# Side-chain swaps in an antibody Fv against a cyanobacterial putative endonuclease

The target is a putative restriction endonuclease domain-containing protein from Cyanobacteriota: MNVYTSVKSTSPETEPDGCIRFSDISWEQFEAIEAAFKDFRGVKFFYLDRLLQIMTVSPEHEIIKKTLCMLLEAYMRANGIRFYGKGGPTLGNRELGGRKEPDDSYDIGTQKIVPDIAIEVVITSGGINTLEFYKRLGVLEVWFWQNSQLSLYYLTGENYEQISRSTFLPDLDLELLLRCAKEPDRYDAVTELLANISPV

The starting binder is an antibody Fv: VH: EVQLVESGGGLVQPGGSLRLSCAASGFTISDYSMHWVRQAPGKGLEWVASIYPEYGLTYYADSVKGRFTISADTSKNTAYLQMNSLRAEDTAVYYCARPLYGYAQLAFAYWGQGTLVTVSS VL: DIQMTQSPSSLSASVGDRVTITCRASQSTPYPVAWYQQKPGKAPKLLIYSTSTLQSGVPSRFSGSRSGTDFTLTISSLQPEDFATYYCQQYNGDNIWTFGQGTKVEIK

A model of the two together, with the target as the first chain:
Amino acid sequence: MNVYTSVKSTSPETEPDGCIRFSDISWEQFEAIEAAFKDFRGVKFFYLDRLLQIMTVSPEHEIIKKTLCMLLEAYMRANGIRFYGKGGPTLGNRELGGRKEPDDSYDIGTQKIVPDIAIEVVITSGGINTLEFYKRLGVLEVWFWQNSQLSLYYLTGENYEQISRSTFLPDLDLELLLRCAKEPDRYDAVTELLANISPV
Amino acid sequence: EVQLVESGGGLVQPGGSLRLSCAASGFTISDYSMHWVRQAPGKGLEWVASIYPEYGLTYYADSVKGRFTISADTSKNTAYLQMNSLRAEDTAVYYCARPLYGYAQLAFAYWGQGTLVTVSS
Amino acid sequence: DIQMTQSPSSLSASVGDRVTITCRASQSTPYPVAWYQQKPGKAPKLLIYSTSTLQSGVPSRFSGSRSGTDFTLTISSLQPEDFATYYCQQYNGDNIWTFGQGTKVEIK
């Protein structure tokens, strides 16, 4: 079993996620560890193919997640797009070989077990292959926020292809979304987004 | 080896009932979605019902909603299709199917041999 | 609801021919398509999933592609064992699975 920790941020205004990674962890060991943390808040697990990541999320991580959620939901409502916010439900099982709680996720049109869009806020680099997990689960579109940038991936067969526009939200201006998401006042961020959305 | 074996088909009168079984081997059905697809003689494929056993969620085609019930018995590793109030248009070969991955909503990679249901007086 | 219109309903071809079968979605869709082969008296066999990925054991003469709302199955050089009926299939996002009407490929 190998253990390593994430790089600590040196910025006083940025608190990095705490991240510990283990290798050669059986599913049974993972379940025991997960159960031991059931009453702990702010701990997230990602298990895939005998690799386990345990993460504590920073205030910055939560702010980014919430801001993206508010912007996307405002956009979808304003454009008459029916959606269901799933939050971060725990996904996966032993047979799939993995288990993860996404940072956020959405169903578009109707409610589903497997989300149409999964959203990941990445504060630290490296770790377990998130796209492999989502591929097995069949999530068609995965969004990453990393280093104040958005990157979107769509599942084309056995691989994800990076895309410049959401397949589920094709009229969403990602540059506008990104600019609004960087706005320090979240109320103003939503106001700016709504002011720039074309009517349906 | 993944295998699906349907049984329970036969001749039944209109208004009657029949229960189809899909016995699974080589995998645990609680880890996968299970699906019924039918094919009337000389016709194309029609999806009928789906179950997600881990979650207890079921979905039905409009043509069978209210008459058919899909279920699963994880202790027997078997899915079922209870068909009530049968009509002549329900005459078909009934296949059970499983996706490639767990409860992914992609294609059906594994199919049973099918069981024939004939609804006639 | 997204309707899938498969064309042609039948075609005649010779061994070695290039065969193209199209499934058109009634509107733009983010969801992929699968393709199945079915021979008389047999269960369908998955050929292509996720629009363009060959299922294990499927010959490379089969390919799938998409252009806009058109999904295409291509057989680059038809073989005797390829005379069958082909179906496209889509999950339409509301927990409903839709099959095209089928295309029967017959020997000329």

Numbering runs sequentially along each chain, not by an antibody scheme, and binder residues are marked heavy or light. Every structure and binding outcome here comes from a computational prediction, and none from an experiment.

At the middle of the site is a target loop running from Thr110 to Val114. Heavy Tyr52, Tyr55, Leu57 and Tyr103 gather around its Ile113, with heavy Tyr103 also reaching target Val114 and Leu137. To one side, CDR-H1 meets a target helix bearing Glu95. To the other, CDR-L1 lies on a hydrophobic patch formed by target Leu140 and Phe168, while CDR-L2 faces target Gly157 and Glu158. Each variant is built on the current lead, initially the starting Fv, and judged against it.

## Light tyrosine 91 to arginine

Light Tyr91, in CDR-L3, rests against target Lys112. Swapping it for arginine is predicted to be deleterious, and the current lead stands. The arginine only grazes the lysine, plausibly because the positive charges keep apart.

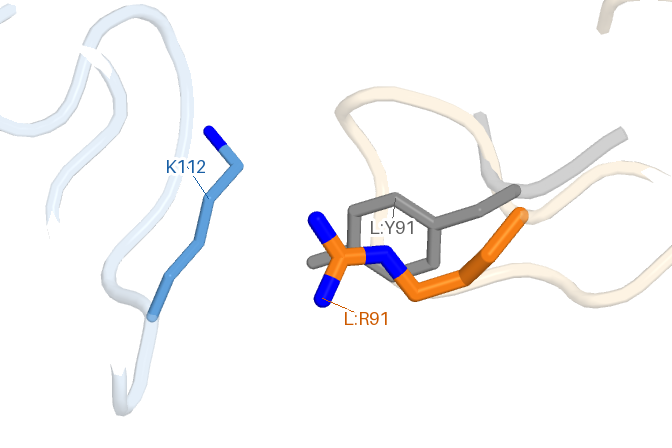
Light tyrosine 91 to arginine beside target Lys112, with the old side chain in gray, the new one in orange and the target in blue. The close-ups each come from a single predicted structure, whose polar contacts are dashed; the text counts only contacts that most of the models share.

## Heavy tyrosine 101 to methionine and light tyrosine 31 to asparagine

Heavy Tyr101, in CDR-H3, just brushes target Arg136. Light Tyr31, in CDR-L1, hydrogen-bonds to target Lys112 and Asp116 and lays its ring on target Leu140 and Phe168.

The pair is predicted to be strongly deleterious and is dropped. The Fv can no longer be placed reliably, so there are no new contacts to read. Asparagine is probably too short to serve both the polar and the hydrophobic partners of light Tyr31, although either swap could be responsible.

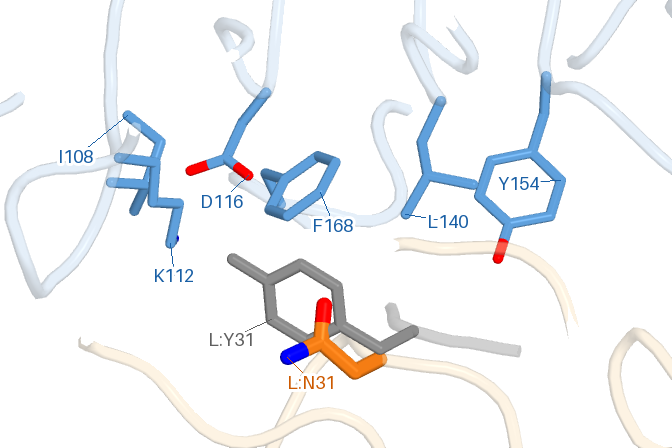
Light tyrosine 31 to asparagine among target Lys112, Asp116, Leu140 and Phe168.

## Heavy proline 53 to alanine and heavy glutamine 105 to serine

Neither heavy Pro53 in CDR-H2 nor heavy Gln105 in CDR-H3 touches the target consistently. Together the swaps are predicted to be deleterious, so neither is kept. The new residues make no lasting contact either, which leaves the result unexplained by contacts. One possibility is that the proline helps shape CDR-H2.

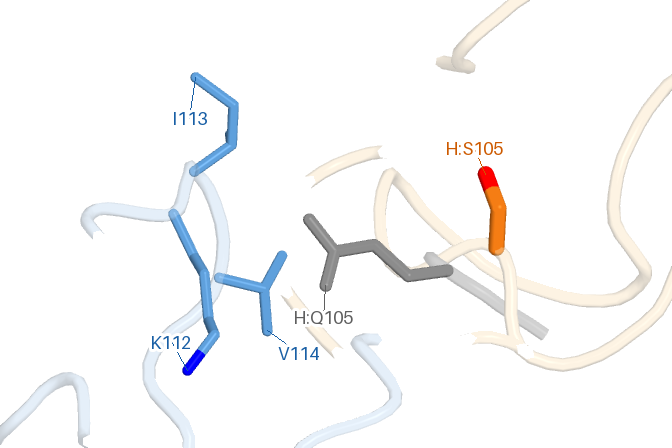
Heavy glutamine 105 to serine near target Lys112, Ile113 and Val114.

## Heavy tyrosine 103 to isoleucine and heavy alanine 104 to phenylalanine

In CDR-H3, heavy Tyr103 spans target Ile113, Val114 and Leu137, while heavy Ala104 skims target Arg136, Leu137 and Gly138. The predicted effect is deleterious, and the variant is set aside.

Heavy Phe104 does reach target Val114, but heavy Ile103 leaves the hydrophobic cluster and has only a glancing contact with target Asn93. A ring at the neighboring position seems a poor substitute for the tyrosine's broad coverage, though the swaps are not tested separately.

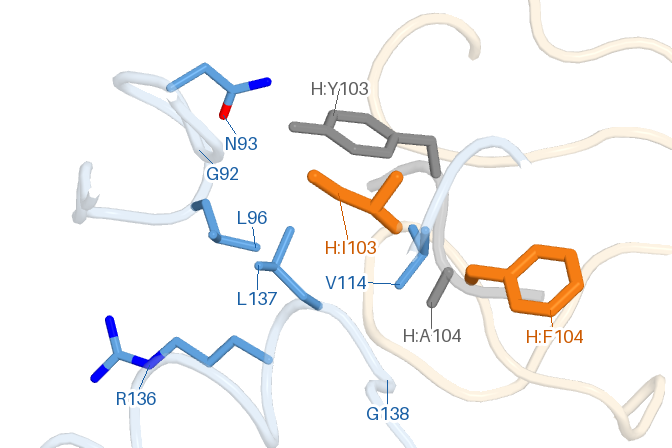
Heavy tyrosine 103 to isoleucine and alanine 104 to phenylalanine, with target Asn93, Val114, Arg136 and Leu137.

## Heavy tyrosine 101 to aspartate

This time heavy Tyr101, with its faint contact to target Arg136, changes alone. Aspartate is predicted to be strongly deleterious, and the tyrosine stays. One might expect a salt bridge, but no dependable binding mode emerges. So slight a contact hardly explains so large a loss; the ring may support CDR-H3, or a carboxylate may be costly to shield from water here.

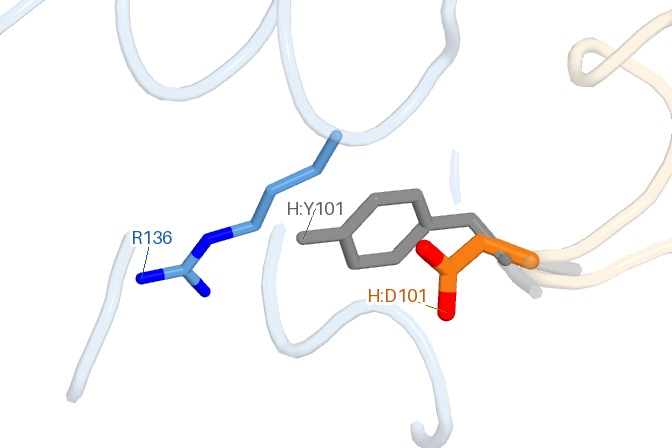
Heavy tyrosine 101 to aspartate beside target Arg136.

## Light proline 30 to aspartate and light tyrosine 31 to aspartate

Light Pro30 sits on target Thr167 and Phe168, and its backbone hydrogen-bonds to target Tyr154. Next door, light Tyr31 links target Lys112 and Asp116 with the hydrophobic patch.

Making both acidic is predicted to be highly deleterious, leaving the current lead in place. The Fv's position becomes uncertain. Adjacent charges are probably ill suited to covering target Leu140 and Phe168, and target Asp116 may repel them as well.

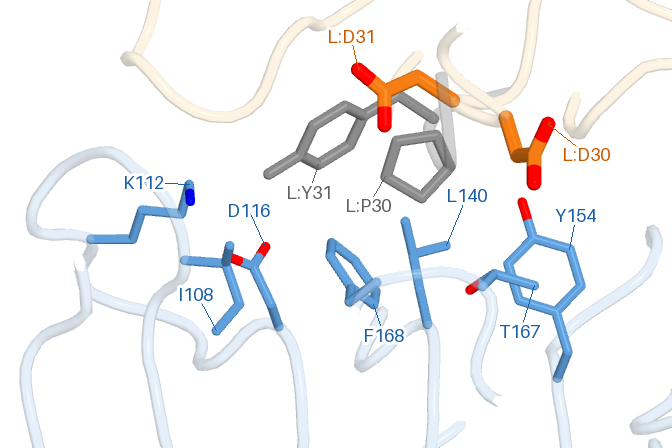
Light proline 30 and tyrosine 31 to aspartate, overlaid on the current lead's pose, with target Lys112, Asp116, Leu140, Tyr154 and Phe168.

## Heavy tyrosine 32 to phenylalanine

Heavy Tyr32, in CDR-H1, hydrogen-bonds to target Glu95. Removing its hydroxyl is predicted to be neutral, and the swap is not carried forward.

The phenylalanine still leans on target Glu95, and hydrogen bonds appear between the heavy Asp31 backbone and target Asn93, and between light Thr53 and the target Gly157 backbone. Either the hydroxyl is worth little or these gains offset its loss.

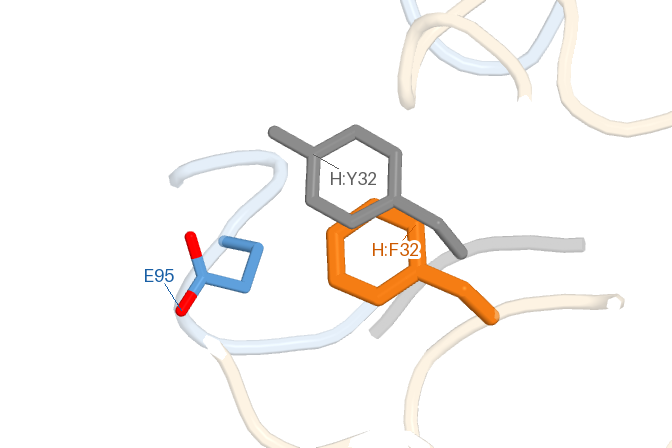
Heavy tyrosine 32 to phenylalanine beside target Glu95.

## Light proline 30 to tyrosine and light threonine 53 to isoleucine

Light Pro30 contacts target Tyr154, Thr167 and Phe168, while light Thr53, in CDR-L2, lies against target Gly157 and Glu158. This variant is predicted to be strongly deleterious and goes no further. It yields no trustworthy complex. Tyrosine may crowd the proline's niche or loosen CDR-L1, and isoleucine removes a hydroxyl at a polar edge, but their shares cannot be separated.

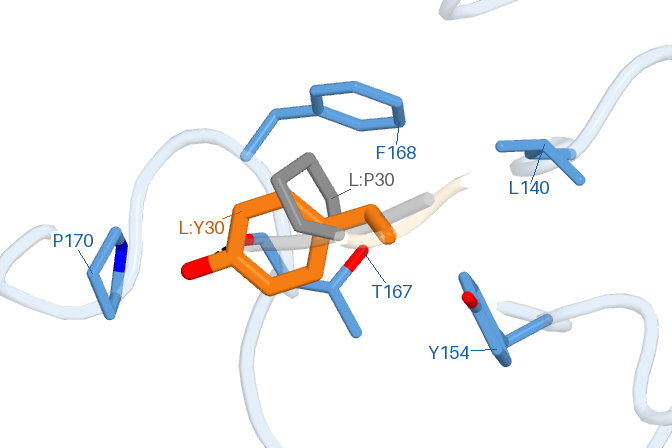
Light proline 30 to tyrosine among target Leu140, Tyr154, Thr167 and Phe168.

## Light threonine 53 to arginine

Here light Thr53 alone is replaced, at its contact with target Gly157 and Glu158. Despite the nearby negative charge, arginine is predicted to be deleterious, so threonine remains. The docking is too uncertain to show a salt bridge. A close fit that prefers a small polar residue would account for this and agree with the isoleucine variant.

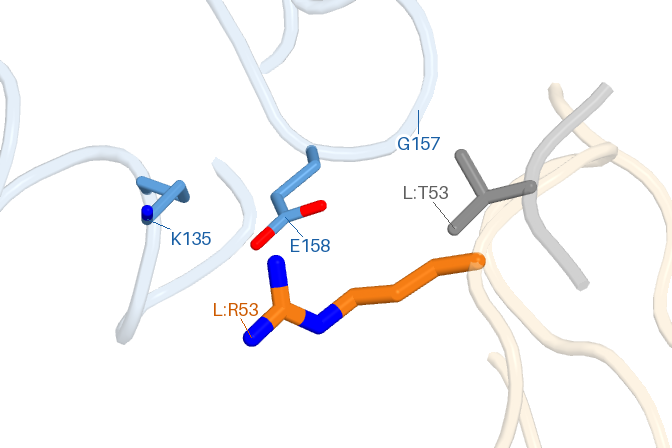
Light threonine 53 to arginine near target Lys135, Gly157 and Glu158.

## Light proline 32 to aspartate

Light Pro32, in CDR-L1, presses against target Leu140. The prediction for aspartate is strongly deleterious, and the current lead is unchanged. The Fv finds no well-defined orientation. The swap likely puts a charge against a leucine while also removing a restraint on the loop's backbone.

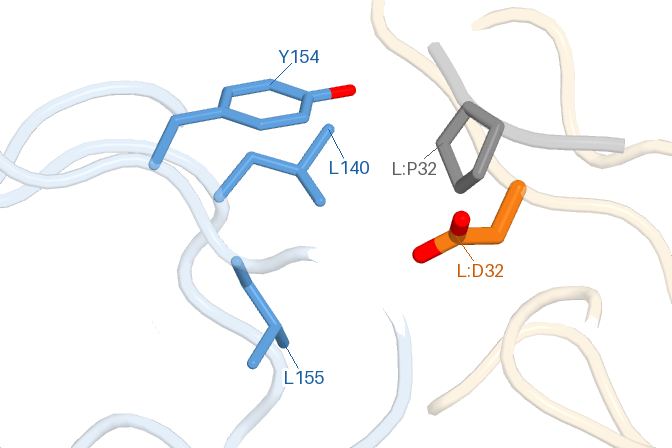
Light proline 32 to aspartate with target Leu140, Tyr154 and Leu155.

## Heavy leucine 57 to phenylalanine

Heavy Leu57 is among the CDR-H2 residues enclosing target Ile113. Phenylalanine is predicted to be neutral here, and leucine is retained. The ring meets the same isoleucine, suggesting that either hydrophobic side chain serves and the extra bulk adds nothing.

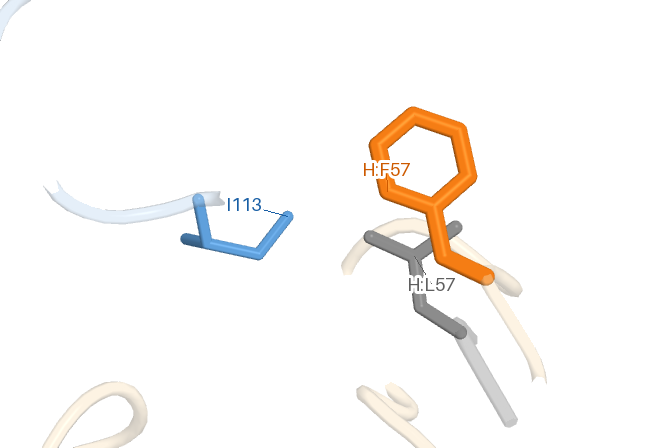
Heavy leucine 57 to phenylalanine beside target Ile113.

## Heavy glutamine 105 to proline

Heavy Gln105 has no persistent partner on the target. Proline is predicted to be beneficial, and this variant becomes the current lead.

Heavy Pro105 settles against target Val114. The heavy Asp31 backbone also gains a hydrogen bond to target Asn93, as does light Thr53 to the target Gly157 backbone, but both bonds appear in the neutral heavy Phe32 variant too. The likelier explanation is nonpolar packing plus a stiffer CDR-H3, neither of which the earlier serine would offer.

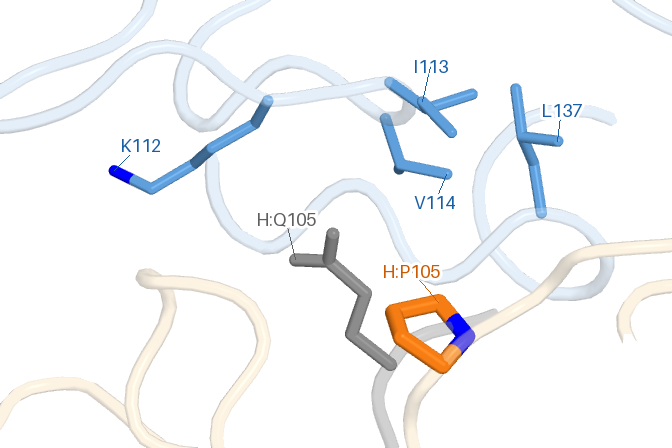
Heavy glutamine 105 to proline with target Lys112, Ile113, Val114 and Leu137.

## Heavy tyrosine 52 to tryptophan

Heavy Tyr52, in CDR-H2, lies against target Ile113. Enlarging it to tryptophan is predicted to be deleterious, so the current lead keeps its tyrosine.

The indole still touches target Ile113, but heavy Pro105 comes off target Val114, and the newly gained hydrogen bonds of heavy Asp31 and light Thr53 disappear. The bigger ring may shift how the whole Fv sits.

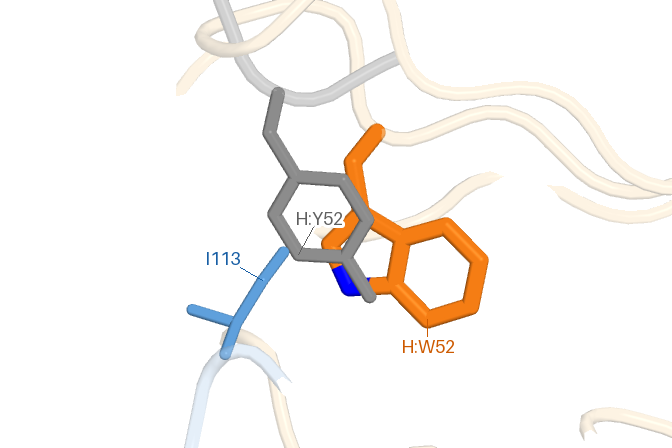
Heavy tyrosine 52 to tryptophan beside target Ile113.

## Heavy tyrosine 32 to valine

In the current lead, heavy Tyr32 both hydrogen-bonds to target Glu95 and rests against it. Valine is predicted to be strongly beneficial, and it joins heavy Pro105 in a new current lead.

Heavy Val32 stays in contact with target Glu95, which now forms a salt bridge with heavy Arg98 of CDR-H3. Heavy Tyr101 also picks up target Leu96, while light Asp94 lets go of target Thr110. Since phenylalanine is neutral in the earlier background, the gain probably comes from removing the ring, which may let the arginine reach the glutamate.

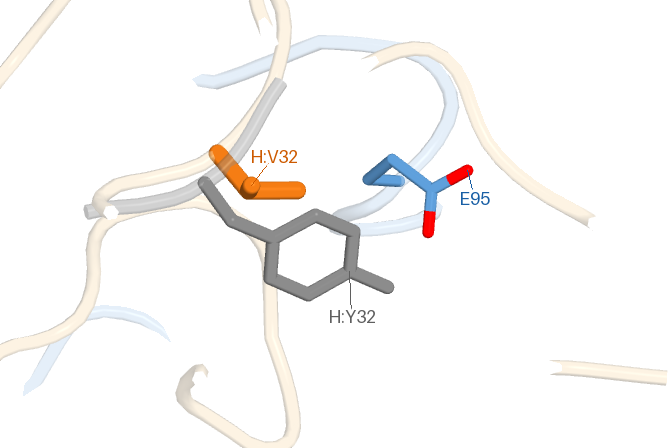
Heavy tyrosine 32 to valine beside target Glu95.

## Heavy alanine 104 to serine and light tyrosine 91 to glycine

Heavy Ala104 now sits against target Leu137, and light Tyr91 has only marginal contact with target Lys112. The combination is predicted to be beneficial, and both swaps enter the current lead.

Heavy Ser104 hydrogen-bonds to the backbone of target Arg136. Light Gly91 makes no regular contact, but light Tyr31 nestles against target Lys112 and Asp116, and light Asp94 regains target Thr110. Serine may add a polar anchor with little bulk, while glycine may free space that tyrosine or arginine would fill. Neither swap can be credited alone.

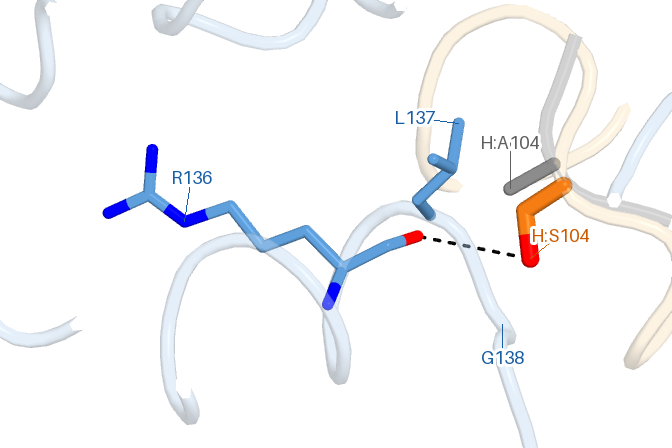
Heavy alanine 104 to serine with target Arg136, Leu137 and Gly138.

## The resulting design and what the target asks for

The best design of the run is: VH: EVQLVESGGGLVQPGGSLRLSCAASGFTISDVSMHWVRQAPGKGLEWVASIYPEYGLTYYADSVKGRFTISADTSKNTAYLQMNSLRAEDTAVYYCARPLYGYSPLAFAYWGQGTLVTVSS VL: DIQMTQSPSSLSASVGDRVTITCRASQSTPYPVAWYQQKPGKAPKLLIYSTSTLQSGVPSRFSGSRSGTDFTLTISSLQPEDFATYYCQQGNGDNIWTFGQGTKVEIK

It carries heavy Val32, Ser104 and Pro105 with light Gly91. Its interface is modelled with confidence, and the swaps together are predicted to be strongly beneficial relative to the start.

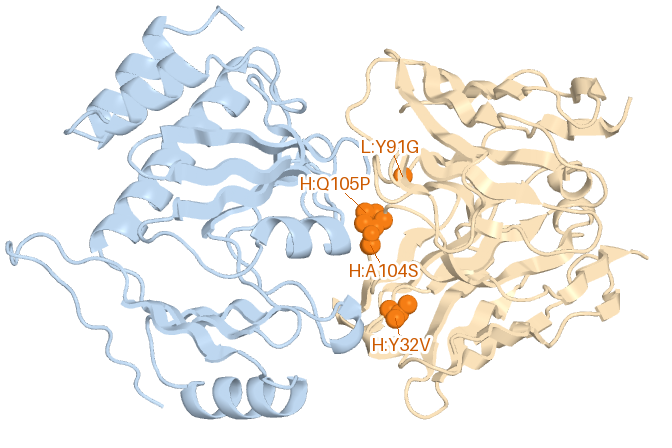
The final complex, with the target in pale blue, the binder in pale orange and the side chains that differ from the start as orange spheres.

The predictions favor hydrophobic cover for target Ile113, Val114 and Leu137, supplied by heavy Tyr52, Tyr55, Tyr103 and Pro105, with leucine or phenylalanine at heavy 57. They also favor keeping light Pro30, Tyr31 and Pro32 over target Leu140 and Phe168, where the tyrosine can reach target Lys112 and Asp116. Of those CDR-L1 residues, only light Pro32 is tested alone.

Around these patches, the predictions lean toward small side chains. Valine at heavy 32 accompanies the salt bridge from heavy Arg98 to target Glu95, threonine at light 53 suits target Gly157 and Glu158, and heavy Ser104 and light Gly91 are favored as a pair.

They argue against aspartate in the contacting stretch of CDR-L1, tryptophan at heavy 52 and arginine at light 91. They also warn against adding a charge simply because an opposite one lies nearby, as with aspartate at heavy 101 or arginine at light 53. The salt bridge this design gains in the model uses an arginine that is there from the start.